User: The target is the enamine deaminase RidA: MMLERLNPASAPQPASAYSQAVAHSAGARRLVLSGQIGMTPGGEIVEGLEAQISQAFANFMAIVNAAGLGPEHVVKIVVYMVAGGDVAAYRRIRDKVFGAYPPASTYVVVAGLADPRFLFEVEGEAVG

The starting minibinder is: DLFERFLAVLSPEERESARALVEAALEAGDIVVFDSKGKSFTIMNDRGRVSLYVLRDGRFERVN

Here is the predicted structure of the unmutated complex.
């Protein structure tokens, strides 16, 4: 299944490598992911923002892979960055993950996450 | 750097095993994330494929 990515001229163009909308057919199998944080599969919280972003995306994509899917199937991500975070580091890592397949994206600066050691969280959904 | 710190807690045999996998991944531009205790690392390649390597009997083995 191919997702339809939309960036209409009648709305602002994306400020970085994401899509303004992603459409899919009715009845497609839908994967809805829990938020992923910078925690290794063994339960260790990795140290440092860039490492936590990388681990969170690795966890996200490990779940997508377990469903038999890849980055081209990701419809939407929602990102929570603790205040003072490095948006450029996030964009570099996101762009490596998605390449030619930019999902719809929301980026929110938050005062904190469920644990003060968590600096970054990503949730989202995929279809396929 | 994070790779050097990961290696520092490993035996020579464990380091050799880790180097064989991680250096190729870093040269390819993959994302690599390490635990702090030398027990595992994760590689995510440029196609979004994730490989988890776990230390077993002195060597890092892929578990997925």
């Amino acid at each position: 299944m191919m997702l339809e990515r939309l960036n209409p001229a009648s709305a602002p163009q994306p400020a970085s490598a994401y899509s303004q909308a992603v459409a899919h057919s009715a009845g497609a199998r839908r994967l809805v992911l829990s938020g992923q944080i910078g925690m290794t599969p063994g339960g260790e919280i990795v140290e440092g923002l860039e490492a936590q972003i990388s681990q969170a995306f690795a966890n996200f994509m490990a779940i997508v892979n377990a469903a038999g899917l890849g980055p081209e199937h990701v419809v939407k991500i929602v990102v929570y960055m603790v205040a003072g975070g490095d948006v450029a580091a996030y964009r570099r890592i996101r762009d490596k993950v998605f390449g030619a397949y930019p999902p719809a994206s929301t980026y929110v600066v938050v005062a904190g996450l469920a644990d003060p050691r968590f600096l970054f969280e990503v949730e989202g959904e995929a279809v396929g | 750097d994070l790779f050097e710190r990961f290696l520092a807690v490993l035996s020579p045999e464990e380091r050799e095993s880790a180097r064989a996998l991680v250096e190729a991944a870093l040269e390819a531009g993959d994302i690599v994330v390490f635990d702090s205790k030398g027990k595992s690392f994760t590689i995510m390649n440029d196609r979004g494929r994730v490989s988890l390597y776990v230390l077993r009997d002195g060597r890092f083995e892929r578990v997925n």

Expert: All structures and effects on binding discussed here are computed predictions, not measurements.

User: What does changing binder Ser36 to His do?

Expert: It is predicted to weaken binding greatly. Ser36 sits in a loop and hydrogen-bonds to target Glu44 through both backbone and side chain. With His, no reliable bound arrangement emerges, perhaps because the ring cannot fit where the small hydroxyl does. The starting sequence remains the working design.

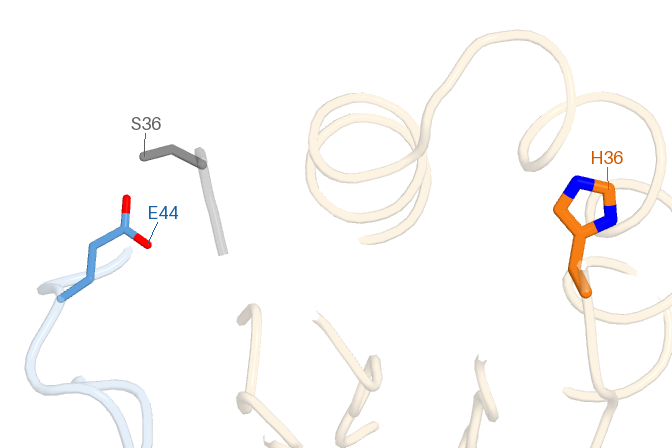
Binder Ser36 to His is overlaid on the earlier pose near target Glu44, with the old side chain gray, the new one orange and the target's residues blue. Throughout, dashed lines are the polar contacts of just the one model drawn; some don't hold up in repeat predictions, and the text doesn't count them.

User: What about Arg49 to Met?

Expert: Predicted affinity is essentially unchanged. In the binder's third strand, either side chain rests against target Asn65, suggesting that this contact uses Arg's hydrocarbon stem more than its charge. Arg49 stays.

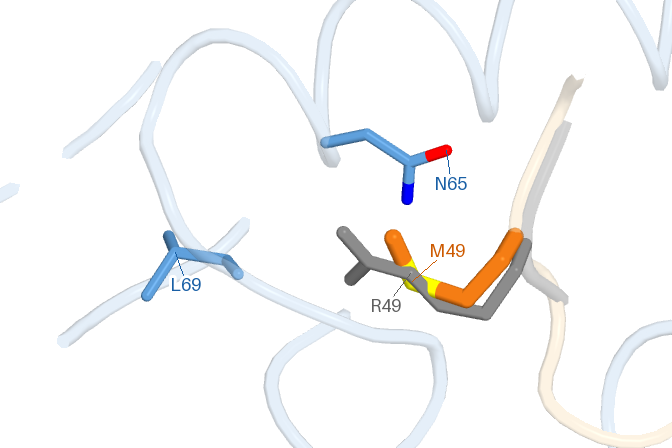
Binder Arg49 to Met is shown with target Asn65 and Leu69.

User: Suppose Ile31 to Met, Thr42 to Ile, Arg49 to Ala and Val50 to Glu come together?

Expert: This mutant is expected to be a much weaker binder. Originally, Ile31 lies against target Lys96, Thr42 grazes the surface, Arg49 meets target Asn65, and Val50 covers target Ala58, Met61 and Ala62. The mutant cannot be placed with confidence and is dropped. Burying Glu's charge on that nonpolar patch is a plausible cause, though no change is isolated.

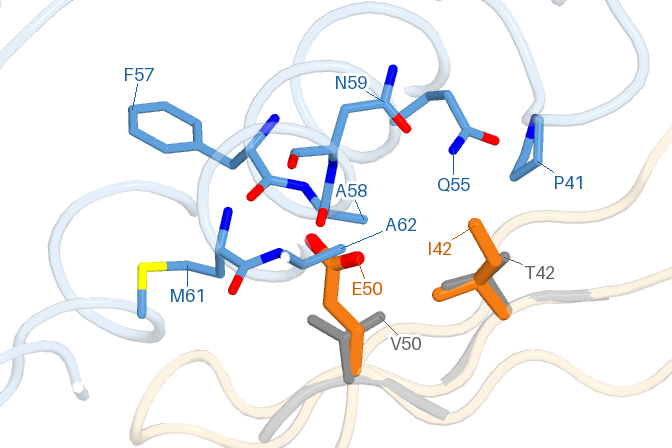
Binder Val50 to Glu and Thr42 to Ile are overlaid on the earlier pose near target Pro41, Gln55, Ala58, Met61 and Ala62.

User: How does Leu2 to Glu fare?

Expert: It performs about the same in silico. Both residues only brush target Ala51 from the binder's first helix, so their chemistry probably matters little here. Leu2 is retained.

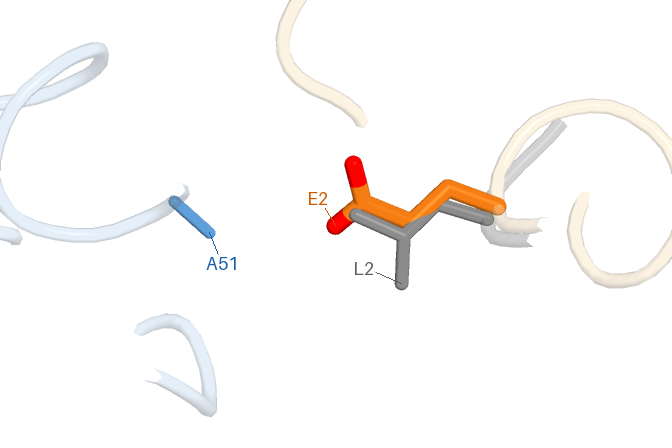
Binder Leu2 to Glu appears beside target Ala51.

User: And Leu2 to Met with Ile31 to Tyr, Asp35 to Trp and Arg47 to Met?

Expert: Predicted affinity falls sharply. In the working design, Leu2 and Arg47 skim target Ala51 and Pro71, Ile31 meets target Lys96, and Asp35 sits near the likewise negative target Glu44. The mutant forms no convincing complex and is set aside. Two bulky aromatics in the first strand may outweigh any relief of repulsion, but their effects cannot be separated from the rest.

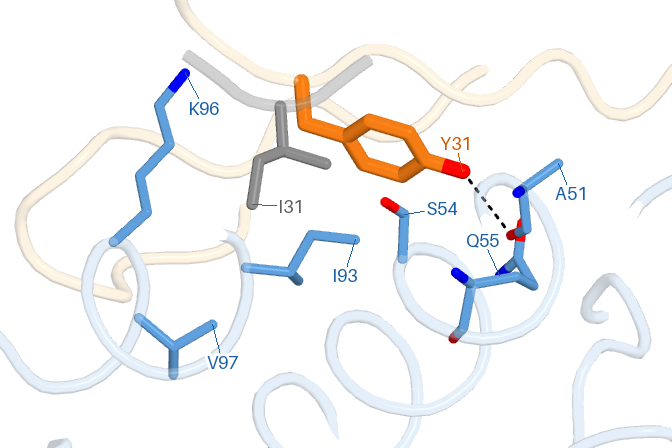
Binder Ile31 to Tyr is shown with target Ser54, Ile93, Lys96 and Val97.

User: What happens with Thr42 to Gln?

Expert: This change is predicted to strengthen binding. Thr42, in the second strand, hardly reaches target Pro41, Gln55 and Ala58. Gln settles against Pro41 and hydrogen-bonds to Gln55, although binder Leu52 loses its own contact with Pro41. The longer side chain apparently carries its amide across the gap to a polar partner. Gln42 joins the working design.

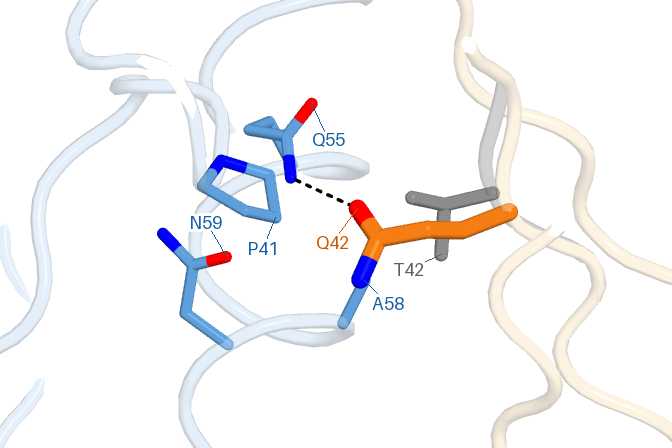
Binder Thr42 to Gln appears among target Pro41, Gln55, Ala58 and Asn59.

User: What about Gly29 to Asp?

Expert: Predicted affinity rises. Gly29, in a binder loop, offers target Lys96 a backbone hydrogen bond, whereas Asp forms a salt bridge with it. Pairing opposite charges likely explains the gain, and Asp29 is carried forward.

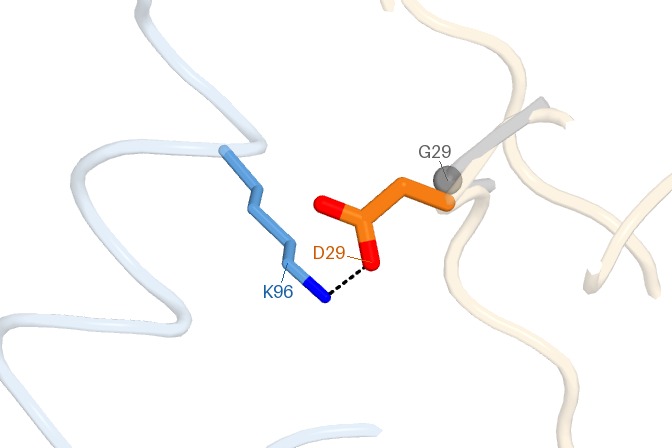
Binder Gly29 to Asp is shown beside target Lys96.

User: How does Val33 to Leu compare?

Expert: It is expected to reduce affinity. Both residues press against target Ser54 and Gln55 from the first strand. Binder Asp29 gains a backbone hydrogen bond to target Lys96, and binder Asp35 engages target Thr40, but binder Ile31 leaves target Ser54 and binder Ser36 loses its side-chain bond to target Glu44. The larger Leu may shift the strand, though these mixed contacts give no clear explanation. Val33 stays.

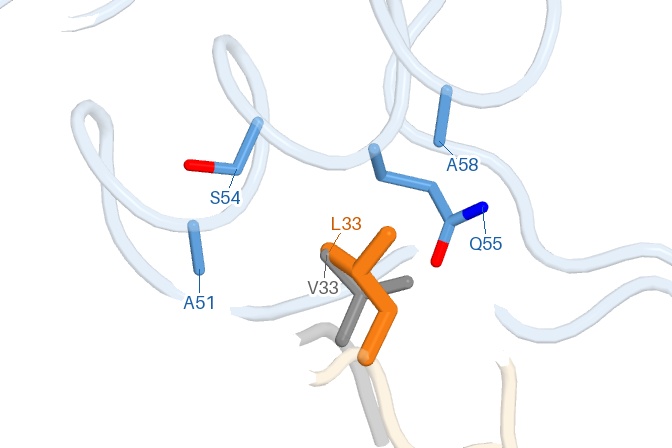
Binder Val33 to Leu appears with target Ala51, Ser54, Gln55 and Ala58.

User: What does Gln42 to Thr do?

Expert: The mutant underperforms in silico. Thr gives up the contact with target Pro41 and the hydrogen bond to target Gln55, only grazing Gln55 and Ala58. This supports the idea that reach matters, and Gln42 is kept.

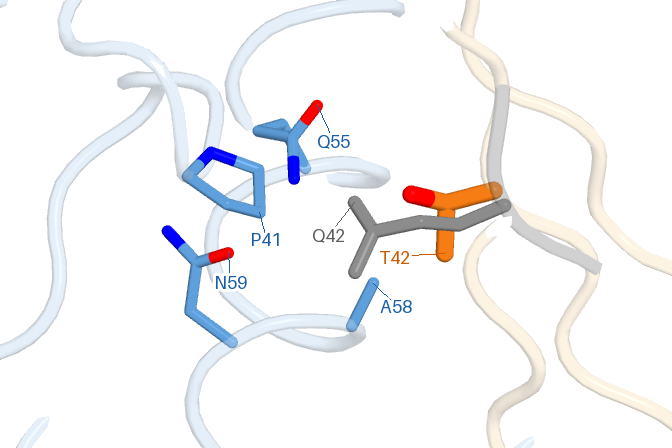
Binder Gln42 to Thr is shown with target Pro41, Gln55, Ala58 and Asn59.

User: Suppose Phe3 to Tyr, Arg5 to Lys, Leu26 to Tyr and Gly48 to Ala come together?

Expert: Together they are expected to enhance affinity. Binder helix positions 3 and 26 have no lasting target contact before or after. Lys5 forms a salt bridge with target Glu47, which Arg only brushes. In the third strand, Ala48 keeps Gly's backbone hydrogen bond to target Asn65 and adds nonpolar contact with target Met61, Pro71 and Val97.

Elsewhere, binder Asp35 touches and hydrogen-bonds to target Thr40, and the backbone of binder Lys37 bonds to target Glu44. Binder Ile31 loses target Ser54, and binder Ser36 its side-chain bond to Glu44. The new methyl group and salt bridge are plausible contributors, but neither is tested alone. All four changes enter the working design.

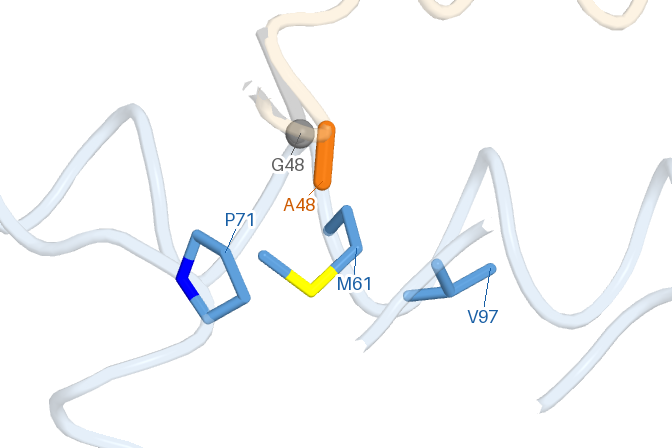
Binder Gly48 to Ala appears with target Met61, Pro71 and Val97.

User: How does Arg47 to Tyr fare?

Expert: Predicted affinity drops steeply. Arg47, in a binder loop, makes only glancing contact with target Pro71, yet the Tyr mutant has no dependable placement. The contacts do not explain so large an effect. Arg47 remains.

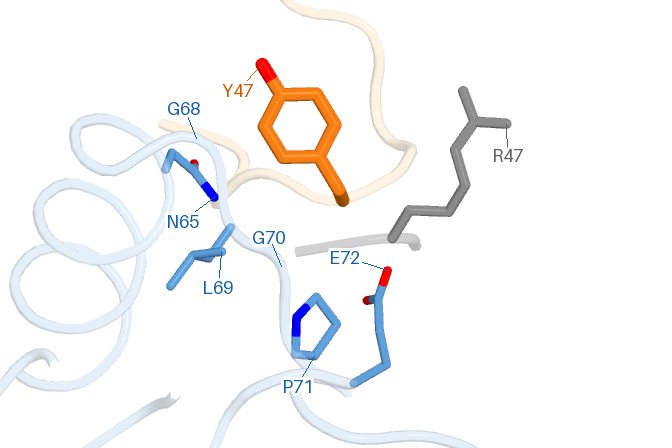
Binder Arg47 to Tyr is overlaid on the earlier pose near target Asn65, Pro71 and Glu72.

User: And Val33 to Gln?

Expert: It is predicted to weaken binding substantially. Gln still lies against target Ser54 and Gln55 and even adds a hydrogen bond to Gln55, but binder Met44 loses contact with target Met61. Taken with the Leu result, this suggests that longer side chains here disturb how the binder sits, whatever their polarity. Val33 is retained.

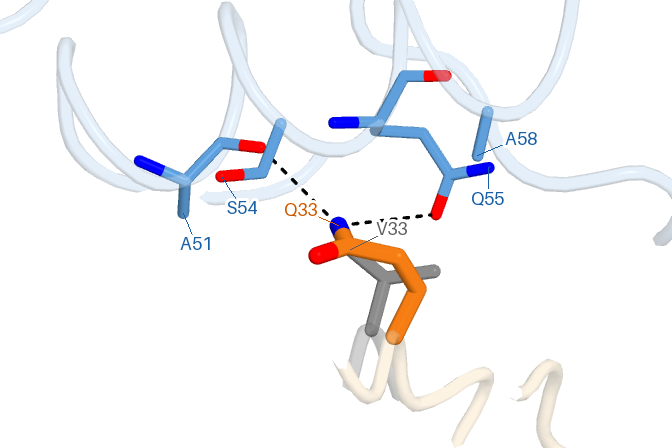
Binder Val33 to Gln is shown with target Ala51, Ser54, Gln55 and Ala58.

User: What happens with Gln42 to Asn?

Expert: This mutant is expected to be a weaker binder. Asn scarcely reaches target Pro41 and makes no hydrogen bond to target Gln55. Binder Lys5 also loses its salt bridge, while contact with target Ala58 passes from binder Val50 to Val33. The same amide on a shorter stem seems insufficient, so Gln42 stays.

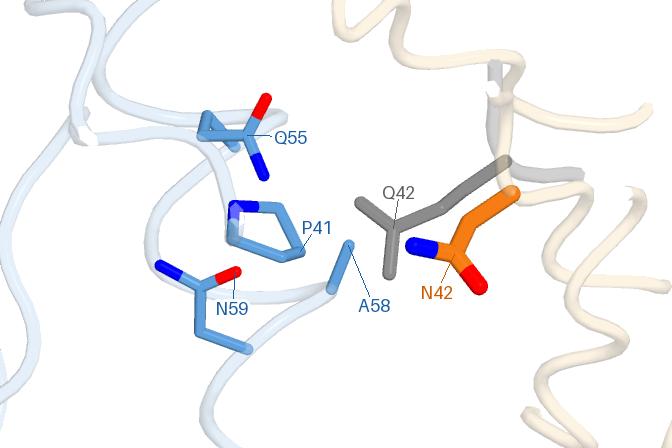
Binder Gln42 to Asn appears among target Pro41, Gln55, Ala58 and Asn59.

User: What about Val50 to His?

Expert: It underperforms by a wide margin in silico. Val50 nestles against target Ala58, Met61 and Ala62 while its backbone bonds to target Asn65. His yields no trustworthy complex, probably because its ring is too large and polar for this patch of helix. The working design keeps Val50.

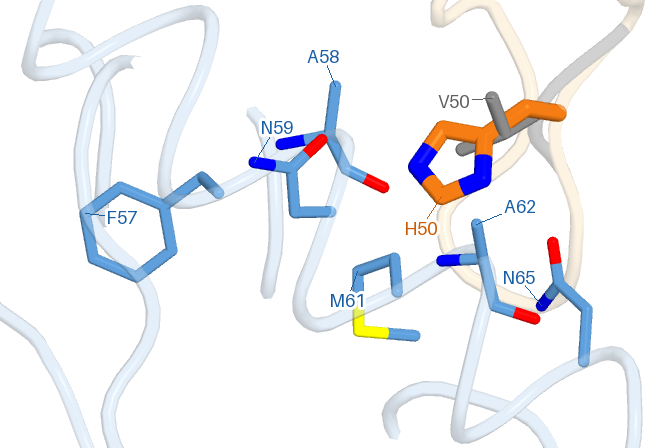
Binder Val50 to His is overlaid on the earlier pose near target Ala58, Met61, Ala62 and Asn65.

User: How about Lys5 to Met, Ile31 to Leu, Arg47 to His and Arg49 to Leu?

Expert: The combination is expected to reduce affinity greatly. Met5 forfeits the salt bridge to target Glu47, and Leu31 rests on target Ser54 instead of Lys96. His47 still skims target Pro71 and Leu49 still meets target Asn65, but binder Met44 loses target Phe57. Several of these losses may contribute, and none of the changes is kept.

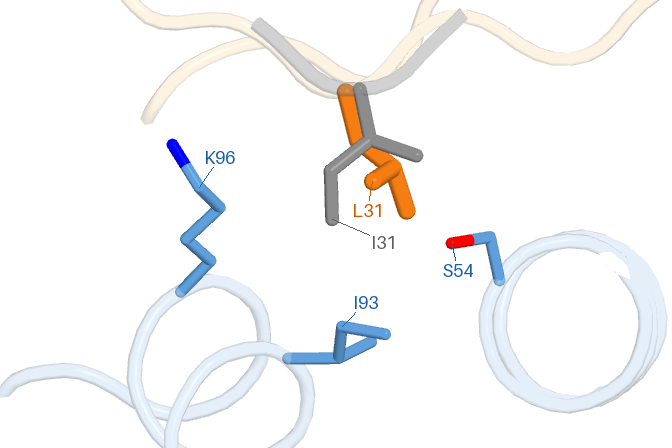
Binder Ile31 to Leu is shown with target Ser54, Ile93 and Lys96.

User: And Gln42 to Tyr with Met44 to Trp, Ala48 to Phe and Val50 to Tyr?

Expert: Predicted affinity falls far below that of the working design. There, Met44 lies against target Phe57, Ala58, Met61 and Val97, Ala48 and Val50 cover the adjoining nonpolar surface, and Gln42 bonds to target Gln55. With four aromatics, no credible binding mode appears. Crowding is a likely cause, though no single change can be blamed. The mutant is discarded.

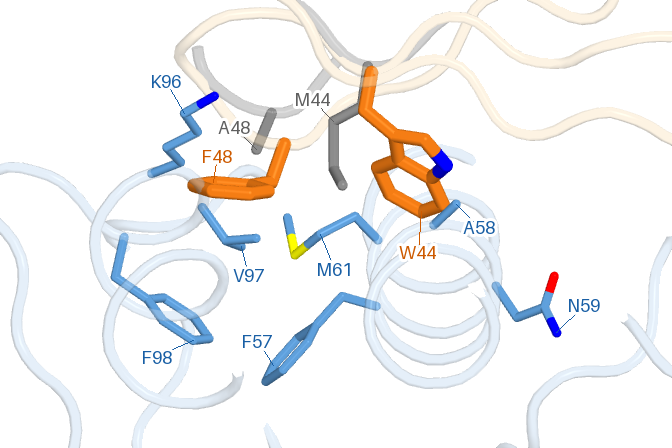
Binder Ala48 to Phe and Met44 to Trp are overlaid on the earlier pose near target Phe57, Ala58, Met61 and Val97.

User: What does Lys37 to His do?

Expert: It is predicted to weaken binding severely. Lys37 bonds to target Glu44 through its loop backbone, and the His mutant has no reliable position on the target. A backbone contact alone does not explain this, though altered loop shape or lost positive charge near Glu44 might. Lys37 stays.

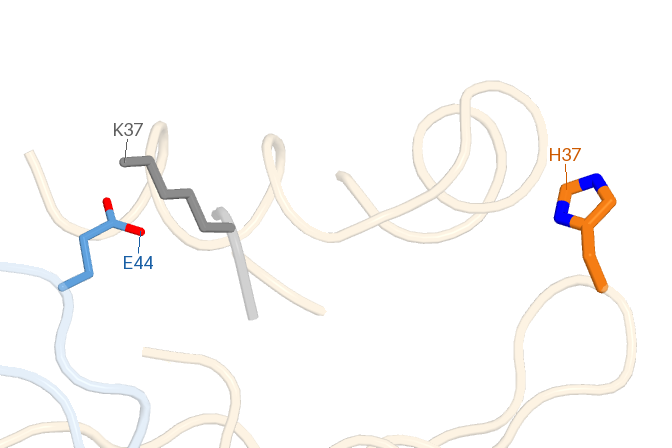
Binder Lys37 to His is overlaid on the earlier pose near target Glu44.

User: Which design is best overall, and what does this target want from a binder?

Expert: The best in silico is the working design: DLYEKFLAVLSPEERESARALVEAAYEADDIVVFDSKGKSFQIMNDRARVSLYVLRDGRFERVN

It carries Phe3 to Tyr, Arg5 to Lys, Leu26 to Tyr, Gly29 to Asp, Thr42 to Gln and Gly48 to Ala. It is expected to be a much stronger binder than the start, and its interface is predicted with confidence.

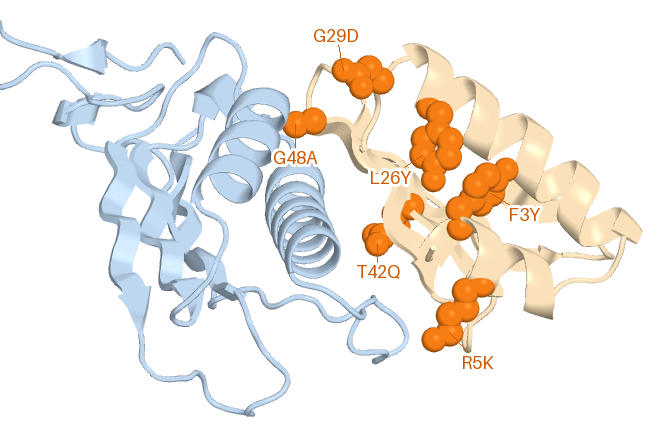
The whole final complex shows the target in pale blue and the binder in pale orange, with side chains that differ from the start as orange spheres.

The predictions favor a closely fitted nonpolar center, with binder Met44, Ala48 and Val50 covering target Phe57, Ala58, Met61, Ala62, Pro71 and Val97, and the backbones of Ala48 and Val50 bonding to target Asn65. Beside it, they favor compact Val at binder position 33 and Gln at 42, long enough to hydrogen-bond to target Gln55.

Around the edge, they favor complementary charges: binder Asp29 for target Lys96, which binder Ile31 also touches, and possibly binder Lys5 for target Glu47. Binder Ser36 and Lys37 hold target Glu44 through their backbones, while positions 2 and 49 each tolerate the single change tried.

The predictions disfavor lengthening binder residue 33, shortening 42, placing His at 36, 37 or 50 or Tyr at 47, and loading the center with aromatics. An extra hydrogen bond seems to help only when the nonpolar fit at the center is preserved.